Nanobody variants against a bacterial cytoplasmic protein

The target is a bacterial cytoplasmic protein, or possibly one domain of it: MENYVSIVKVENNLSVCFYNSSEKVVAIANKMNEINEDAYMHGYNWEAFFNYYLPKYAPDVLEGMGSDPEAGMYVAYYTLSPETEARAEKLVQVITNLIENEELLYQIIENEGNNISWDN

The starting binder is a nanobody of 122 residues: QVQLVESGGGVVQPGRSLRLSCAASGFPFSKNRMGWYRQAPGKQRELVASIGYAGLLTNYADSVKGRFTISRDNSKNTMYLQMNSLKPEDTAVYYCATHRGTPGGEDVPDHWGQGTQVTVSS

Backbone model:
Amino acid sequence: MENYVSIVKVENNLSVCFYNSSEKVVAIANKMNEINEDAYMHGYNWEAFFNYYLPKYAPDVLEGMGSDPEAGMYVAYYTLSPETEARAEKLVQVITNLIENEELLYQIIENEGNNISWDN
Amino acid sequence: QVQLVESGGGVVQPGRSLRLSCAASGFPFSKNRMGWYRQAPGKQRELVASIGYAGLLTNYADSVKGRFTISRDNSKNTMYLQMNSLKPEDTAVYYCATHRGTPGGEDVPDHWGQGTQVTVSS
């Protein structure tokens, strides 16, 4: 079983890493792109999606959160603390719930995708 | 329009150091993953190092690991390459570039600077 999201600690930094190369995530990303041509979901467009989604649906993870994605991976990071560990764990749950319930992603892309500031 | 201007190149003896700078304008620098590339005469341009928005995600070519350090200062819209323990094989034109993502999940160069010559010889 491929783990597409994980928490990584390096020194005083805590990162949530979402790997958009996993088979399930690639299949979901392809469907999203069929729905909206701007939604080709490299990590920068997963960042664009989460910049739209998180303030609306999970704002409690945002305090202290930055992002540092690459094409194969969306990364959210925090300064390490007990509070940010809890936020990182919640962000992992948010991502997992979206990937395991992908019909919500498709509805958002269809109905709201033109409101997302895609990195194209 | 995107502008990238490299500086800091020159002629140095083996074992010495140089620091390259890439001054950027015309795009949101702090929202762009960036890279340093080099091209020696008769060779293809190759990635030397790359760096993410916050400087947390860096990659290095095996030939420069431990000798070169990539960094950025988003307040100055500038990327740097510190090159220590220079060798004759580091001789090349060095370019900075912005990256973009492909649908296949690869970072590829998008916009290029003009390049700065680094020559390592006695």

The target site comprises helical residues Tyr44 and Glu47, strand residues Asn13, Ser15, Met73 and Tyr77, and loop residues Tyr40, His42 and Ser67 through Gly72. The nanobody faces it with its binding loops, CDR1, CDR2 and CDR3. Numbering runs sequentially along each chain, without an antibody scheme.

All structures and binding effects here are computed, not measured. Each variant is made from and compared with the working design, the best one so far.

Problem. Binder Lys31 in CDR1 has no steady contact, while Leu56 in CDR2 rests on target Tyr77 and makes a backbone hydrogen bond to Asp68. Does K31E/L56Q improve or worsen predicted binding?

Solution. It worsens it greatly, and no reliable binding pose emerges. Added negative charge near an acidic site or lost nonpolar contact could be responsible.

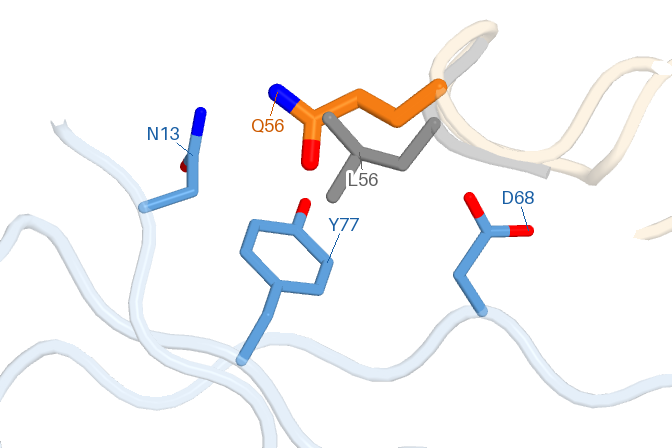
L56Q is overlaid on the earlier pose near target Asn13, Asp68 and Tyr77, with the old side chain gray, the new one orange and target residues blue. These views use one predicted model apiece and draw its polar contacts as dashes; only those that persist from model to model count as bonds in the text.

Problem. Binder Gly52 in CDR2 only grazes target Asp68. In your view, does G52S make the binder stick better?

Solution. Yes, predicted binding improves greatly, and this becomes the working design. Ser52 hydrogen-bonds to Asp68, and binder Leu56 takes over from Leu57 in packing against that aspartate. The hydroxyl probably gives the carboxylate a partner that glycine cannot supply.

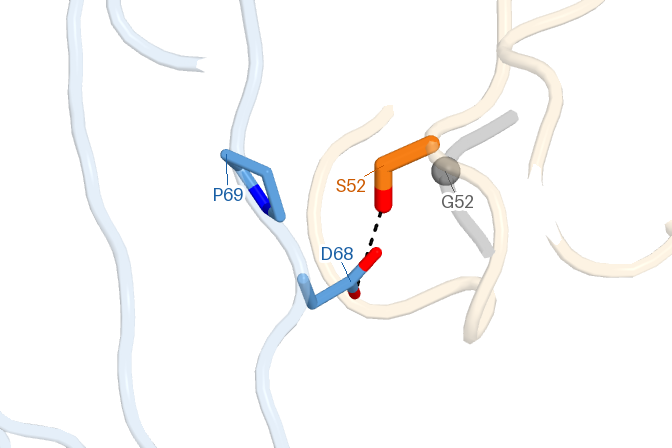
G52S is shown with target Asp68 and Pro69.

Problem. Binder Leu57 in CDR2 lies against target Glu70 and Met73. Binder Asp107 in CDR3 sits near Glu70, packing against and hydrogen-bonding to target Tyr44 and Ala71, the latter through its backbone. Is L57E/D107E a stronger binder?

Solution. No, it is predicted to be far weaker, with no dependable pose. Glu57 may be repelled by Glu70, and the longer Glu107 may misplace the hydrogen bonds.

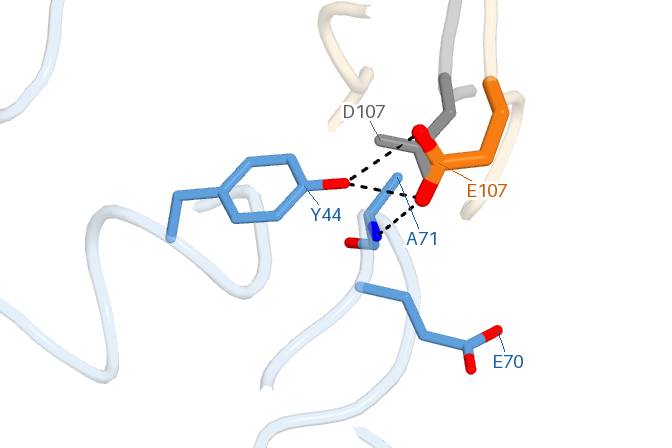
D107E is shown with target Tyr44, Glu70 and Ala71.

Problem. In CDR2, binder Tyr53 hydrogen-bonds to target Glu47 and Ser67, makes a backbone hydrogen bond to Asp68, and lies along Ser67 through Pro69. Binder Thr58 has no steady contact. How does Y53R/T58I fare?

Solution. It fares better in the prediction, and both replacements carry forward. Arg53 forms a salt bridge with Glu47 and keeps the backbone bond and Pro69 contact. Ile58 has no steady partner, and binder Arg33 stops packing against target Glu70. The new charge pair is the likeliest explanation, though neither replacement is tested alone.

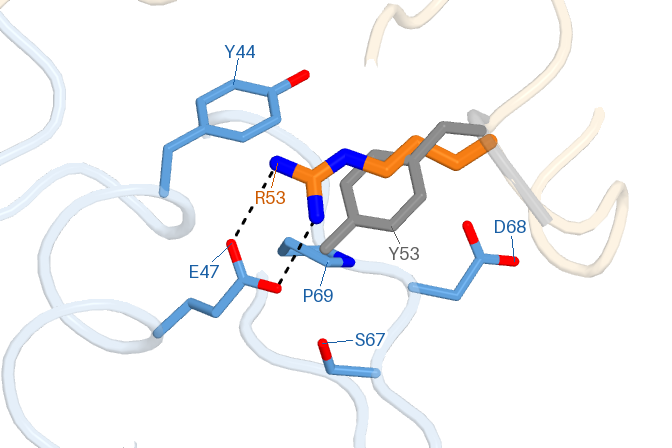
Y53R is shown with target Glu47, Ser67, Asp68 and Pro69.

Problem. Binder Arg33 in CDR1 forms a salt bridge with target Glu70. True or false: R33I would favor binding.

Solution. False; it is predicted to disfavor binding strongly, leaving no convincing pose. This single replacement shows that position 33 matters, most likely because isoleucine cannot pair with the glutamate.

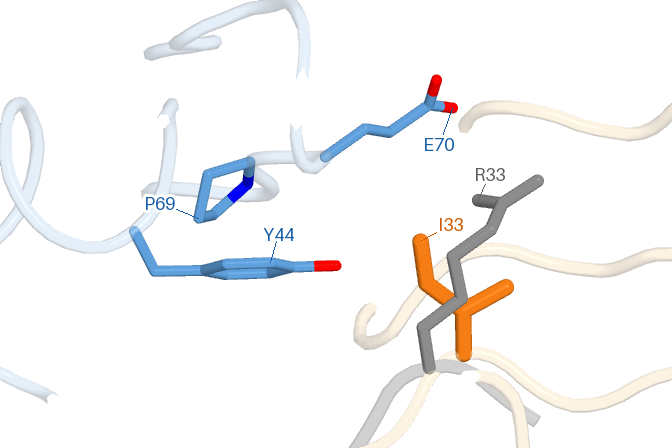
R33I is shown with target Tyr44, Pro69 and Glu70.

Problem. Binder Arg33 pairs with target Glu70, while binder Leu56 contacts target Asn13, Asp68 and Tyr77. Can you tell whether R33L/L56Y improves or worsens binding?

Solution. It sharply worsens predicted binding. Tyr56 keeps the leucine's contacts, including the backbone bond, but Leu33 merely brushes target Tyr44 and Glu70. Taken with R33I, this points to the missing salt bridge.

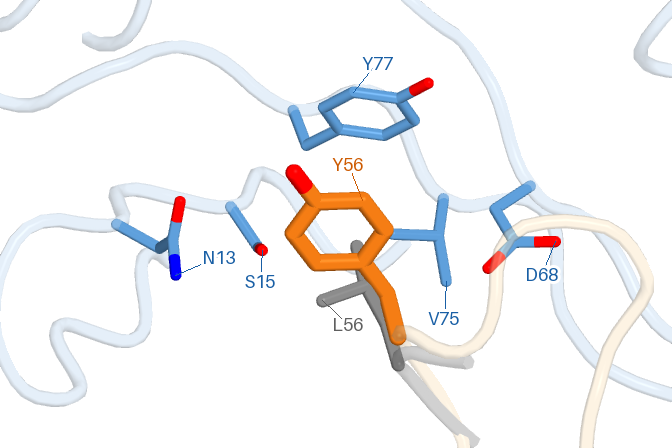
L56Y is shown with target Asn13, Asp68 and Tyr77.

Problem. Binder Leu57 rests against target Glu70, Met73 and Val75, and binder Gly101 in CDR3 skims target His42, Tyr44 and Ala71. Would you expect L57Y/G101L to stick better?

Solution. No, computed binding is much worse, and the binder cannot be placed with confidence. Both replacements add bulk, so crowding is plausible, as is a loss of the loop flexibility that glycine allows.

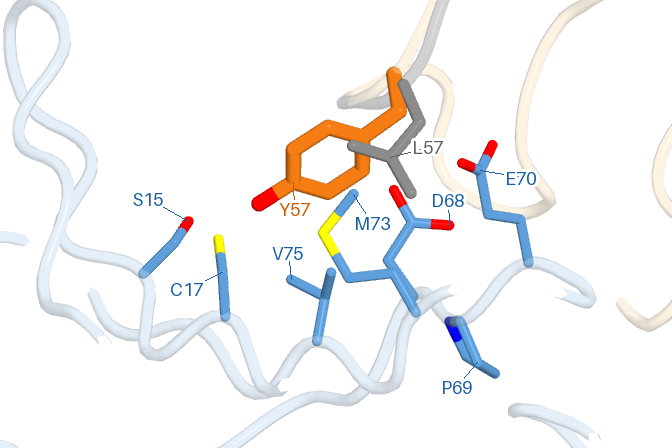
L57Y is overlaid on the earlier pose near target Glu70, Met73 and Val75.

Problem. In CDR3, binder Pro103 leans on target Tyr40, and binder Asp107 hydrogen-bonds to target Tyr44 and Ala71. Is P103W/D107I a stronger binder?

Solution. No, it is modelled as far weaker, without a reliable pose. Isoleucine's side chain cannot make those hydrogen bonds, and trading rigid proline for bulky tryptophan may reshape the loop.

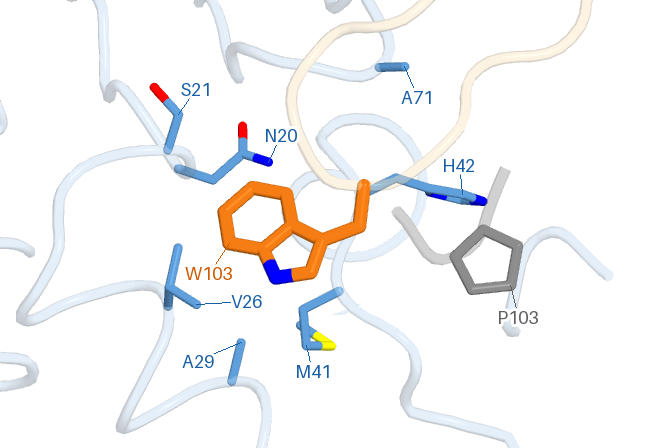
P103W is overlaid on the earlier pose near target Met41, His42 and Ala71.

Problem. Binder Gly105 in CDR3 lightly touches target His42, Ala71 and Gly72, while binder Asp107 holds Tyr44 and Ala71. How does G105R/D107I compare with the working design?

Solution. It is predicted to fare far worse, with an uncertain pose. D107I is shared with the previous variant and is a natural suspect, but arginine may also fit poorly at position 105.

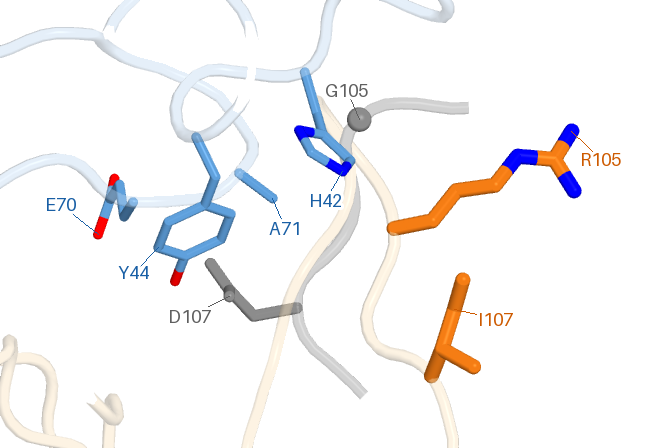
G105R/D107I is overlaid on the earlier pose near target His42, Tyr44, Glu70 and Ala71.

Problem. Target Tyr44 and Ala71 meet binder Gly101 faintly and binder Asp107 closely. True or false: G101Y/D107M would favor binding.

Solution. False; predicted binding falls steeply, and no trustworthy pose appears. Methionine lacks aspartate's hydrogen-bonding oxygens, and the tyrosine ring may crowd the same patch.

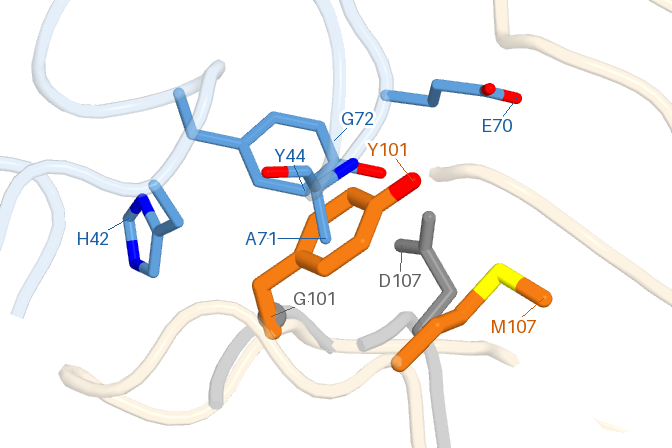
G101Y/D107M is overlaid on the earlier pose near target His42, Tyr44 and Ala71.

Problem. Take the same binder residues, Gly101 and Asp107, facing target Tyr44 and Ala71. Does G101D/D107P improve or worsen binding?

Solution. It greatly worsens modelled binding, and the pose is unresolved. An aspartate at 101 apparently does not stand in for the one at 107, though proline could also distort the backbone.

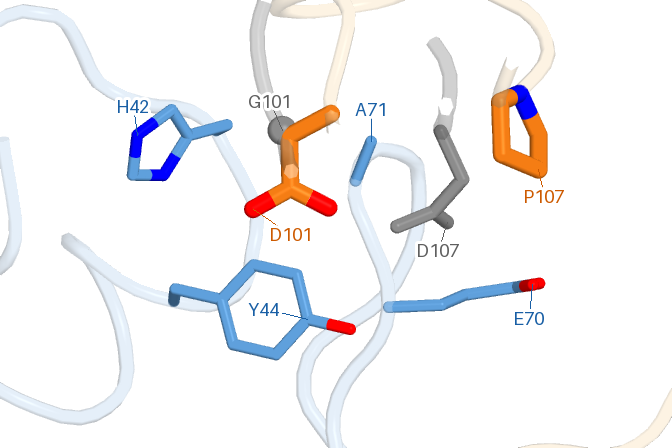
G101D/D107P is shown with target His42, Tyr44, Glu70 and Ala71.

Problem. Binder Ser52 hydrogen-bonds to target Asp68, and binder Leu57 contacts target Glu70, Met73 and Val75. What is your view: does S52T/L57T make the binder stick better?

Solution. Yes, predicted binding improves, and both replacements join the working design. Thr52 keeps the hydrogen bond and adds packing against Glu70, while Thr57 retains only Met73. The extra methyl group at 52 may fill space beside a smaller neighbor, but the two contributions are not separated.

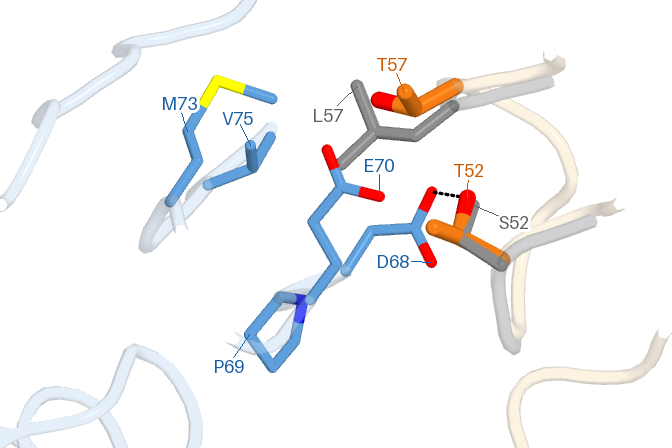
S52T/L57T is shown with target Asp68, Glu70, Met73 and Val75.

Problem. Binder Gly101 and Gly105 both graze target His42 and Ala71. Is G101R/G105A a stronger binder?

Solution. No, it is predicted to be much weaker. Yet Arg101 forms a salt bridge with target Asp119, hydrogen-bonds to its backbone and to His42, and also lies against Tyr44 and Asn120. Ala105 makes only glancing contact. Elsewhere, binder Arg53 gains a bond to the target Ser67 backbone and binder Thr57 reaches Glu70, while binder Pro103 leaves Tyr40. The contacts do not readily explain so large a drop, though the loss at Tyr40 may signal a strained CDR3.

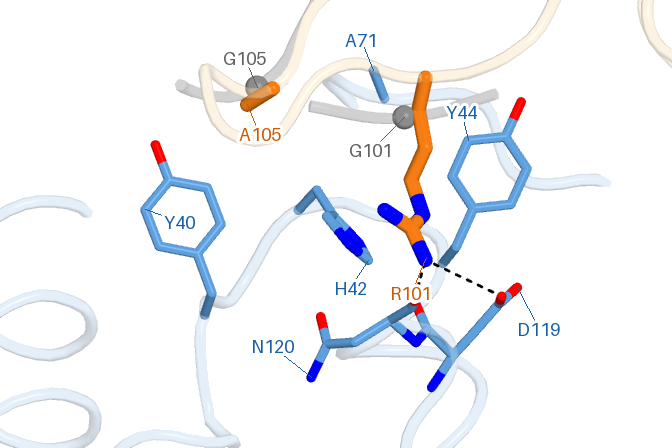
G101R/G105A is shown with target Tyr40, His42, Tyr44 and Asp119.

Problem. Binder Arg53 pairs with target Glu47, and binder Leu56 sits against target Asn13, Asp68 and Tyr77. How does R53S/L56V fare?

Solution. Far worse, by prediction, with no credible pose. Serine cannot form the salt bridge, and the shorter valine may fall short of leucine's partners.

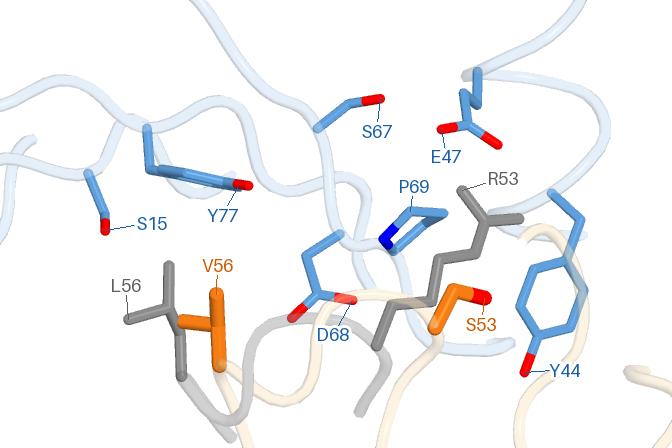
R53S/L56V is shown with target Glu47, Asp68, Pro69 and Tyr77.

Problem. Binder Thr52 bonds to target Asp68 and touches Glu70, while binder Thr57 rests on target Met73. True or false: T52S/T57F would favor binding.

Solution. False; it is expected to disfavor binding. Ser52 keeps the hydrogen bond but loses Glu70, against which binder Arg33 now packs. Phe57 contacts target Cys17, Met73 and Val75. The broader contact may fail to repay the lost methyl group, or the ring itself may fit awkwardly.

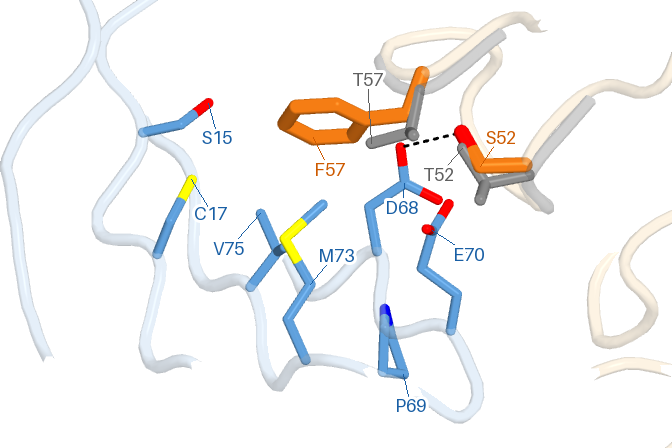
T52S/T57F is shown with target Cys17, Asp68, Glu70, Met73 and Val75.

Problem. In CDR2, binder Ala54 and Leu56 both nestle against target Asp68 and Tyr77 and make backbone hydrogen bonds to Asp68. Does A54D/L56Y improve or worsen binding?

Solution. It severely worsens predicted binding, and no reliable pose is found. Tyr56 preserves the local contacts in R33L/L56Y, so repulsion between Asp54 and target Asp68 seems the likelier cause, although this is not isolated.

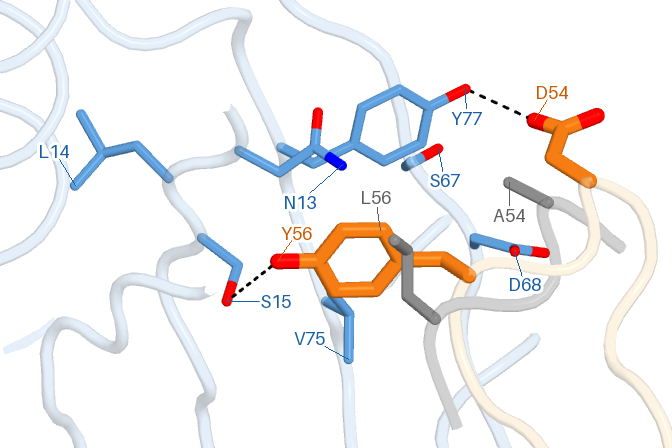
A54D/L56Y is shown with target Asn13, Asp68 and Tyr77.

The best design overall carries G52T/Y53R/L57T/T58I. It is predicted to bind far better than the start, with a confidently modelled interface: QVQLVESGGGVVQPGRSLRLSCAASGFPFSKNRMGWYRQAPGKQRELVASITRAGLTINYADSVKGRFTISRDNSKNTMYLQMNSLKPEDTAVYYCATHRGTPGGEDVPDHWGQGTQVTVSS

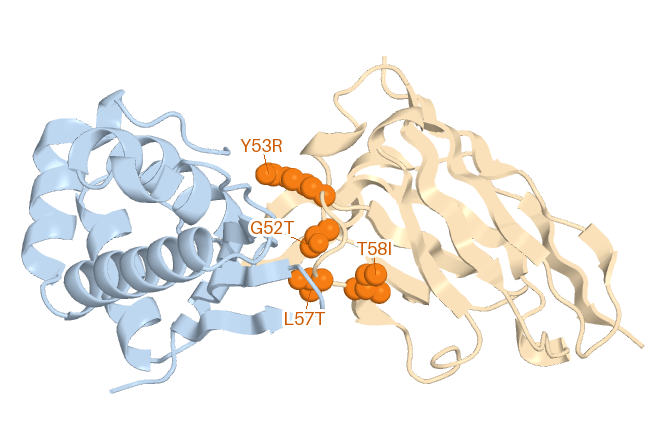
The whole final complex shows the target in pale blue, the binder in pale orange and the side chains that differ from the start as orange spheres.

What, then, does this target want? The predictions favor a binder that supplies partners for its acidic residues. Binder Arg33 pairs with target Glu70, and binder Arg53 with target Glu47. Target Asp68 takes backbone hydrogen bonds from binder positions 53, 54 and 56, along with a bond from a small hydroxyl side chain at 52. Positions 33 and 52 have the clearest evidence, because each is changed alone.

Around these, the predictions favor modest packing groups on the binder: Ala54 and Leu56 against target Tyr77, Pro103 against target Tyr40, and Thr57 against target Met73 in combination with Thr52. They also favor keeping binder Asp107 bonded to target Tyr44 and Ala71, despite the like charge of nearby Glu70.

They disfavor removing binder Arg33 and, on the evidence of paired replacements only, replacing Asp107, putting acids at 54 or 57, or enlarging Gly101 and Gly105. Additional contacts alone do not ensure better predicted binding.